# Reading a minibinder interface with an SCP2 domain-containing protein

The target is an SCP2 domain-containing protein from Solirubrobacterales, possibly just one domain of it. Its site comprises two helical stretches and the loop between them, approached here by variants of a 91-residue minibinder.

Target sequence: MEEESTLTEMPAGEQTTTMSPIDPQRMAELTADFFNSGATDQRIGERLALAQTTVHIHYSETAGVTLDLTKAPIHAEPDIVGQAEIQLYGTPELFIEMVQRKKQMAMAITRGELAYEGPVRKFLRIVPIMRSLDFSTWDELFQGNGNGSGPTA

Starting binder: SEEENARLVRRNLAKVAEAAGDNEKAKELVKKYAEEVFGPDPDSTVVFSRATAFRANVALFLFVAENIDSEELLETAEILIRELEEEMRRQ

Computed backbone of the complex, before any changes:
């Protein structure tokens, strides 16, 4: 018999911050806004378009984003529309943890936290470009505990 | 067979580790990935369904792209992915 206790809370007088669960529809909108933003996007969009594919990211049974990487400038819809060659399934929290380098995509796939379907070679071309993107605005949006470690190498 | 599927994952791990050469950080990362896939005992009798082996191989190659900044390792991964995808198409 396992007993899990919640009595491990910190003493009174200390503030603790925890991340709240992220609404999947809000995450879809955030993701679409990020990829549609005009910051240093033109060169990155052209690189992503070389993959010549479309991606669905499913944050829940009903919420997700569609990335059209078939032409530059790339386009994102905050909804699952049309068909896509590559399908990803995972929670918003998982994707935030991967962006923050707190979890690795490969480990998430192996543990079943991230489901992946589609042509691997096209996705392999996308991953390094995605890694080069500046997600620092997402760090501020999900500011919880001030986990300020630099990138791990 | 499920034993053959597991052997394919071990073979590709070894090829990536060999391609890492003198890159000690890459070798350590590959070793950690192997422990996640097979557990702490690399000689265990862990076996995989065909689908599980495919995902483990895909995850290995994405791990290389995600963590190891080496053109040689990426080229190795692309070759192994092509071979894997061709094998799956035969099915």
């Amino acid at each position: 018999m396992e007993e899990e206790s919640t009595l491990t809370e910190m003493p009174a007088g200390e503030q603790t911050t925890t991340m709240s669960p992220i609404d999947p529809q809000r995450m879809a909108e955030l993701t679409a806004d990020f990829f549609n933003s005009g910051a240093t996007d033109q060169r990155i969009g052209e690189r992503l378009a070389l993959a010549q594919t479309t991606v669905h990211i499913h944050y829940s049974e009903t919420a997700g984003v569609t990335l059209d990487l078939t032409k530059a400038p790339i386009h994102a819809e905050p909804d699952i529309v049309g068909q896509a060659e590559i399908q990803l399934y995972g929670t918003p929290e998982l994707f935030i943890e991967m962006v923050q380098r707190k979890k690795q995509m490969a480990m998430a796939i192996t543990r079943g936290e991230l489901a992946y379907e589609g042509p691997v070679r096209k996705f392999l071309r996308i991953v390094p470009i995605m890694r080069s993107l500046d997600f620092s605005t997402w760090d501020e949006l999900f500011q919880g505990n001030g986990n300020g470690s630099g990138p791990t190498a | 067979s499920e034993e053959e599927n597991a052997r394919l994952v071990r073979r590709n791990l070894a090829k990536v580790a060999e391609a890492a050469g003198d890159n000690e950080k890459a070798k350590e990362l590959v070793k950690k990935y192997a422990e996640e896939v097979f557990g702490p005992d690399p000689d265990s009798t862990v076996v995989f369904s065909r689908a599980t082996a495919f995902r483990a191989n895909v995850a290995l190659f994405l791990f290389v792209a995600e963590n190891i900044d080496s053109e040689e390792l990426l080229e190795t991964a692309e070759i192994l992915i092509r071979e894997l995808e061709e094998e799956m198409r035969r099915q």

All structures and binding outcomes here are computed, not measured. Each trial modifies the template, meaning the best design so far, and only improvements are carried forward.

## Helix 3 and its surroundings

Trial 1 makes the substitution F63R in binder helix 3, where the phenylalanine rests against target Q104 and A106. Relative to the template, F63R lowers predicted affinity. No reliable bound arrangement emerges, perhaps because a flexible, charged chain poorly replaces a flat ring.

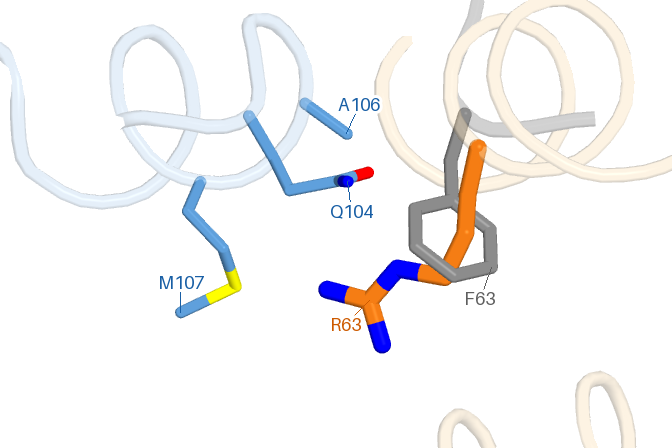
F63R beside target Q104, A106 and M107, with the old side chain gray, the new one orange and target residues blue. In every panel, a dashed line is a polar contact in that particular model; some don't hold up in repeat predictions, and the text doesn't count them.

Trial 2 combines A65G in helix 3 with E85F in helix 4. A65 grazes target L124 and V127, while E85 salt-bridges target R121 and hydrogen-bonds to its backbone. Predicted binding moves downward, and the binder's placement is uncertain. Glycine may loosen the helix and phenylalanine cannot pair with a charge as glutamate does, but their effects are not separated.

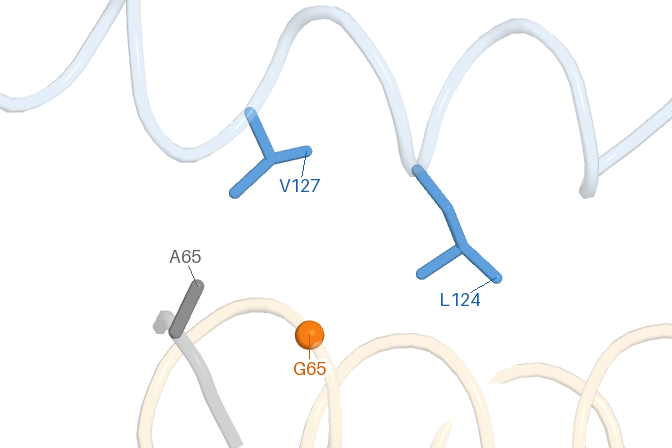
A65G beside target L124 and V127.

Trial 3 pairs A59P and E66D in helix 3. A59 sits against target A106 and I109; E66 touches target Q104 and hydrogen-bonds to the M105 backbone. The model suggests that affinity ends up lower than before, with no dependable complex. Proline could distort the helix, aspartate could fall short of its partners, or both.

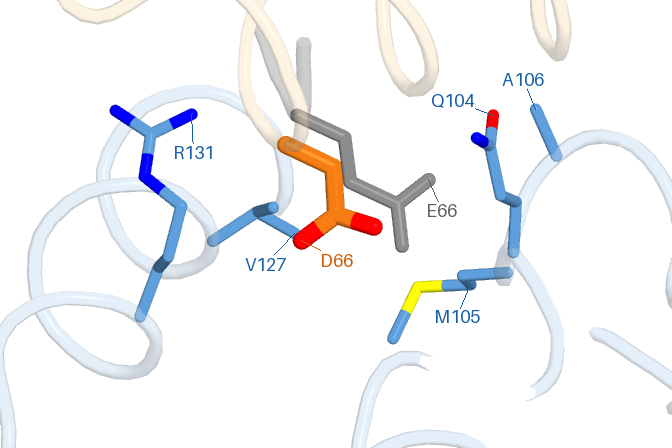
E66D among target Q104, M105, A106, V127 and R131.

Trial 4 tries F63Y on the ring facing target Q104 and A106. Predicted binding holds steady. Tyrosine keeps those contacts and adds M107, suggesting that either aromatic ring serves. The template retains F63.

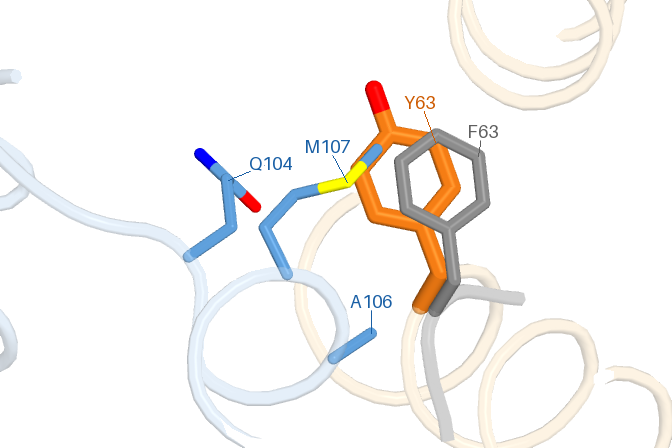
F63Y beside target Q104, A106 and M107.

Trial 5 places I68R in the loop after helix 3, where isoleucine has no consistent target contact. Against the template, I68R reduces computed affinity. The binder cannot be placed with confidence, and the contacts do not explain why.

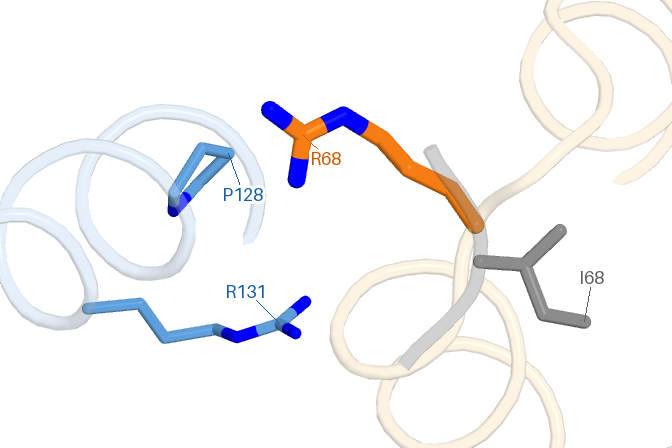
I68R with target P128 and R131.

## Helix 2 and the face of helix 3

Trial 6 makes E36D in helix 2, shortening a residue that touches target M107 and salt-bridges R111. Predicted binding shows no real shift. Aspartate keeps M107 but loses the bridge, while binder A65 gains contact with target P128 and binder E71 pairs with target R125. The original bridge may be dispensable, or those gains may compensate.

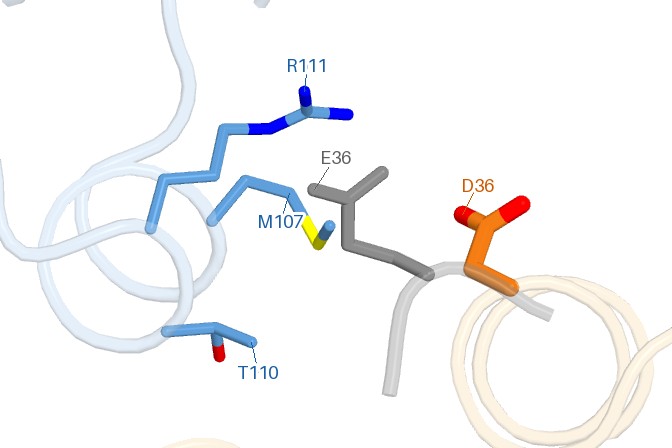
E36D near target M107, T110 and R111.

Trial 7 replaces the same glutamate, with its M107 and R111 contacts, through E36Y. The model leaves affinity about where it was. Tyrosine lies against target M107 and T110, so the position appears to tolerate bulk without needing charge.

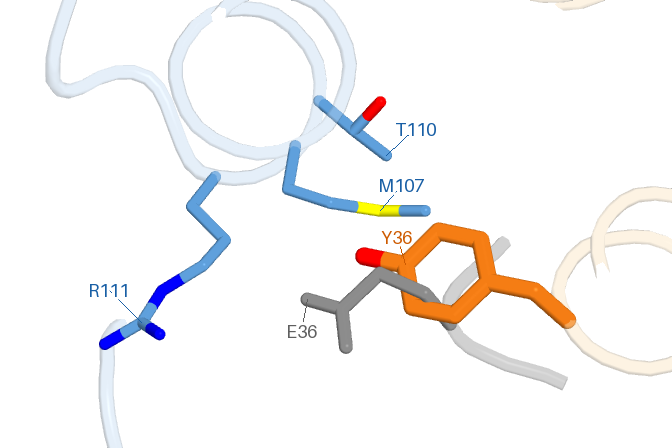
E36Y near target M107, T110 and R111.

Trial 8 introduces L62V in helix 3, where leucine contacts target M105, F123 and L124. Predicted binding improves, and V62 joins the template. Valine keeps M105 and F123, trading L124 for A106 and I109. The shorter hydrophobic side chain may let the helix settle more snugly into this nonpolar patch.

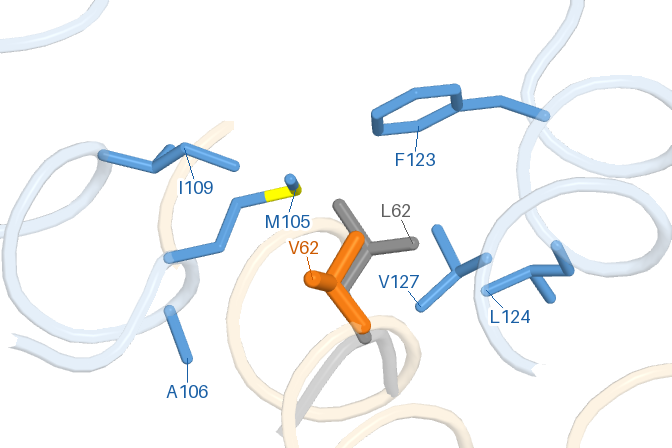
L62V among target M105, A106, I109, F123, L124 and V127.

Trial 9 tests F63E, with the ring now resting on target A106. Compared with the template, F63E sharply lowers predicted affinity, and no convincing complex forms. Together with the arginine and tyrosine variants, this suggests a preference for an aromatic ring over either charge.

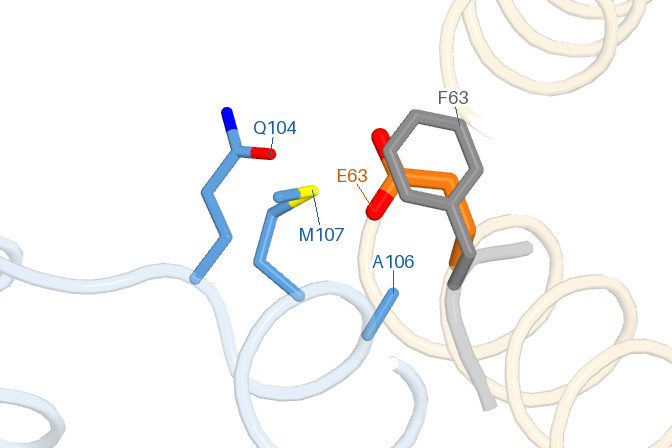
F63E beside target Q104, A106 and M107.

Trial 10 makes E36V, where glutamate still meets target M107 and R111. Computed binding is essentially unchanged. Valine keeps only M107, the contact shared by every variant here, so the R111 bridge probably contributes little. E36 stays.

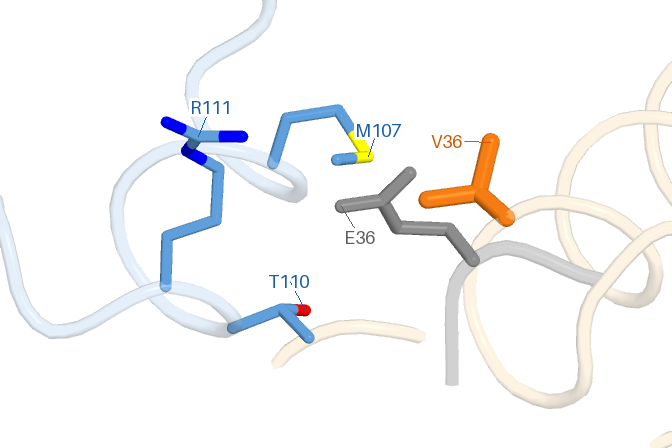
E36V near target M107, T110 and R111.

## Along helix 4

Trial 11 reverses a charge with R82D, at a binder arginine that only brushes target R121. The model puts affinity higher than before, and D82 is carried forward. Aspartate salt-bridges R121, plausibly turning repulsion into attraction. Binder Y33 also gains a hydrogen bond to target T110.

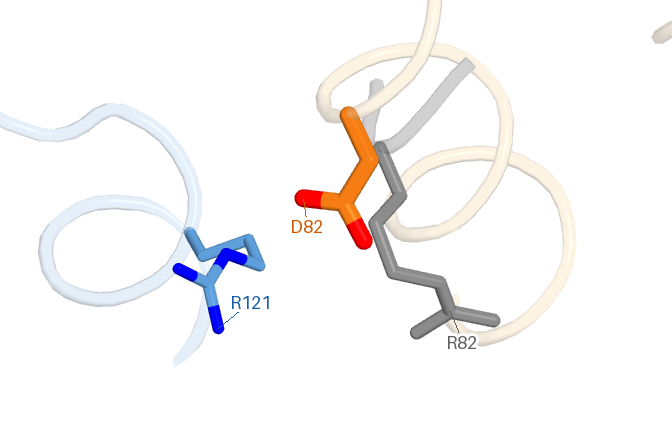
R82D beside target R121.

Trial 12 combines I79D and I81A. I79 has no lasting target contact, whereas I81 leans on target V120 and L124. Predicted binding improves greatly, and both enter the template. D79 salt-bridges target R121 and A81 keeps only V120, while binder R55 and V58 lose contact with target I109 and Y116, respectively. Added attraction, reduced crowding or both could be responsible; neither substitution is tested alone.

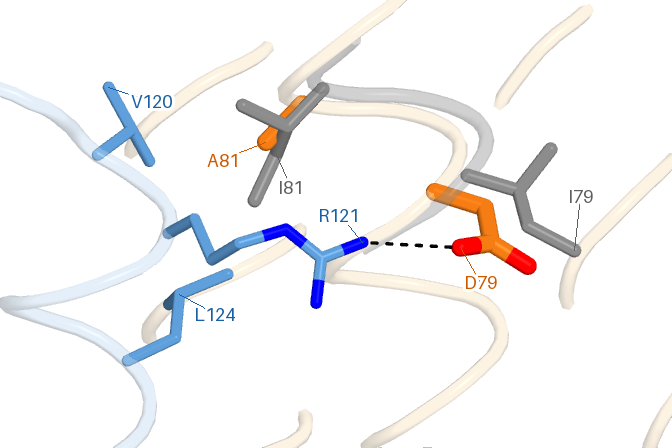
I79D and I81A with target V120, R121 and L124.

Trial 13 makes E78H, replacing a glutamate that touches target L124 and salt-bridges R121 and R125. With the template as baseline, expected affinity falls. Histidine retains only L124, and binder E66 loses its bridge to target R131, although binder F54 and V58 pick up target V120 and Y116. A mostly neutral ring is probably a poor partner for the arginines.

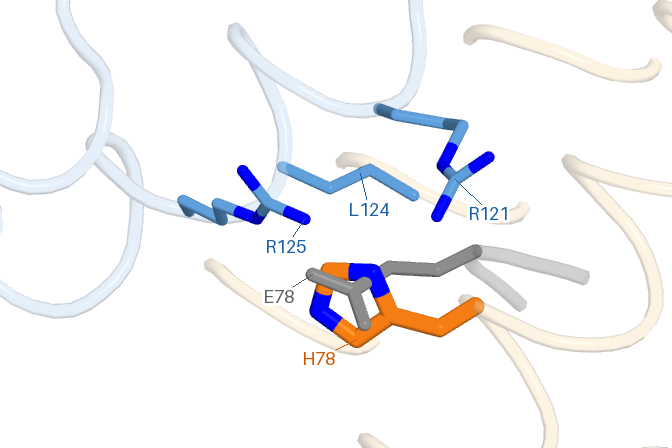
E78H beside target R121, L124 and R125.

Trial 14 tries L74Y, where leucine rests on target L124. The predicted direction for binding is downward. Tyrosine keeps L124 and hydrogen-bonds to its backbone, and binder F54, R55 and V58 gain contacts, but binder E78 loses its bridge to target R125. The larger ring may disturb that charge pairing.

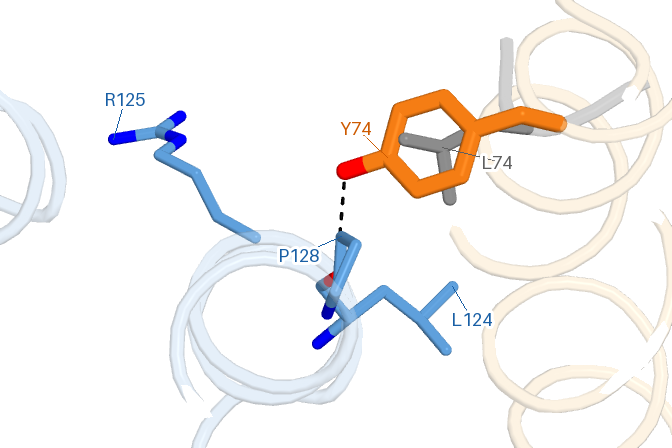
L74Y beside target L124, R125 and P128.

## Alanine positions on helices 3 and 4

Trial 15 adds a hydroxyl through A59S, facing target A106 and I109. Modelled affinity remains about the same, so A59 stays. Serine keeps I109 and hydrogen-bonds to target T110 and the A106 backbone. These bonds may simply repay the cost of removing its hydroxyl from water.

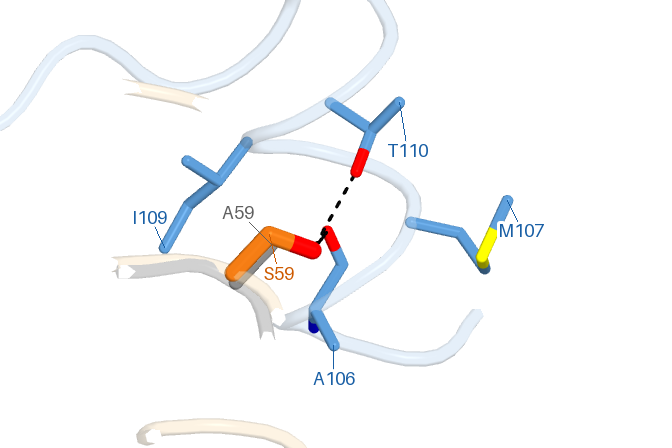
A59S among target A106, M107, I109 and T110.

Trial 16 pairs A59T with A65W, replacing alanines that touch target A106 and I109, and target V127, respectively. Predicted binding deteriorates severely, leaving no trustworthy bound structure. Branched threonine or bulky tryptophan could crowd the interface, but neither can be singled out.

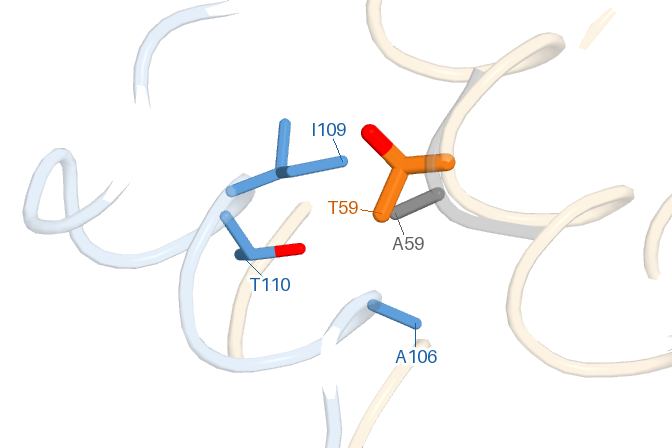
A59T beside target A106, I109 and T110.

Trial 17 makes A59N alone, again at the contact with target A106 and I109. Against the template, it greatly lowers computed affinity. Asparagine touches I109 and hydrogen-bonds to T110 but loses A106, and the bridge from binder E66 to target R131 disappears. Since serine is tolerated, size is a likelier problem than polarity.

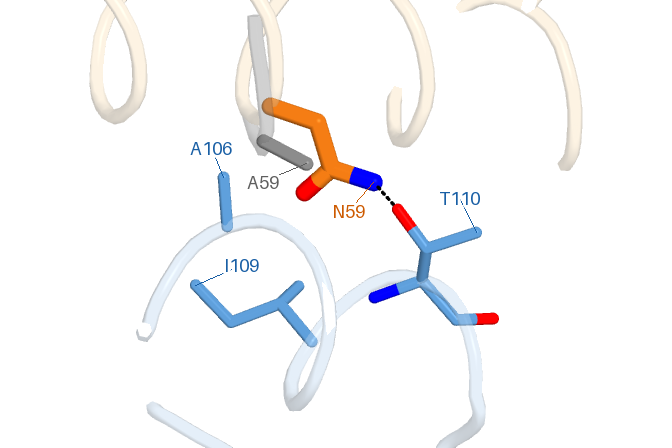
A59N beside target A106, I109 and T110.

Trial 18 introduces A77L in helix 4, where alanine just grazes target L124. Predicted binding moves upward, and L77 is kept. Leucine also only skims L124, while binder F63 gains target Q104 and M107 and binder A65 loses target V127. The local contact does not explain the gain, which might reflect a shift in how the helices sit.

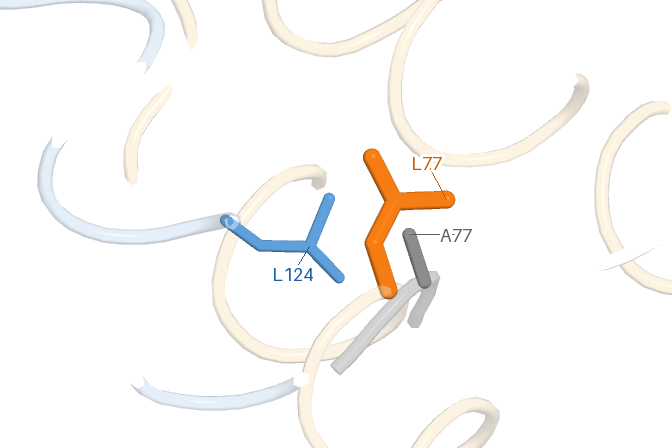
A77L beside target L124.

## The whole interface

The best design in the series carries L62V, A77L, I79D, I81A and R82D, and its predicted binding ranks far above that of the start.

Final binder: SEEENARLVRRNLAKVAEAAGDNEKAKELVKKYAEEVFGPDPDSTVVFSRATAFRANVALFVFVAENIDSEELLETLEDLADELEEEMRRQ

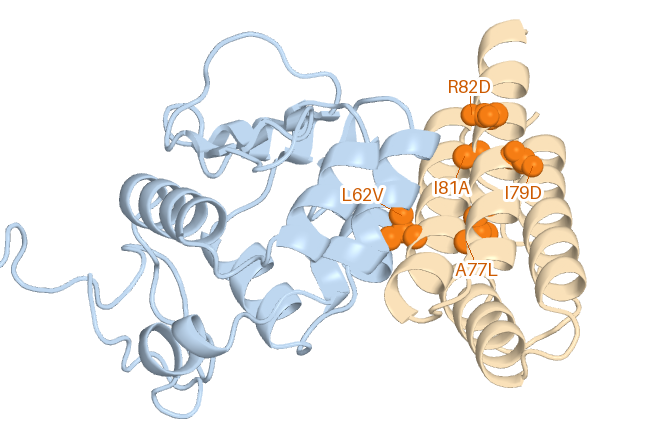
The final complex, with the target pale blue, the binder pale orange and side chains that differ from the start as orange spheres.

On helix 3, the predictions favor a close, largely nonpolar fit. That means alanine or serine at binder position 59, valine over leucine at 62 against target M105, A106, I109 and F123, and an aromatic ring at 63. Binder E66 engages the target backbone and R131, though it is never varied alone.

On helix 4, they favor acidic side chains facing target R121 and R125. Single substitutions support binder E78 and D82, while D79 and the small A81 are supported only as a pair. Leucine is preferred over tyrosine at 74 and over alanine at 77. Position 36 on helix 2 is permissive.

The predictions argue against charge at binder position 63, side chains larger than serine at 59, arginine at 68 or 82, and loss of the acid at 78. They also give no reason to add a hydrogen bond at the expense of close fit or helix 4 charge pairing.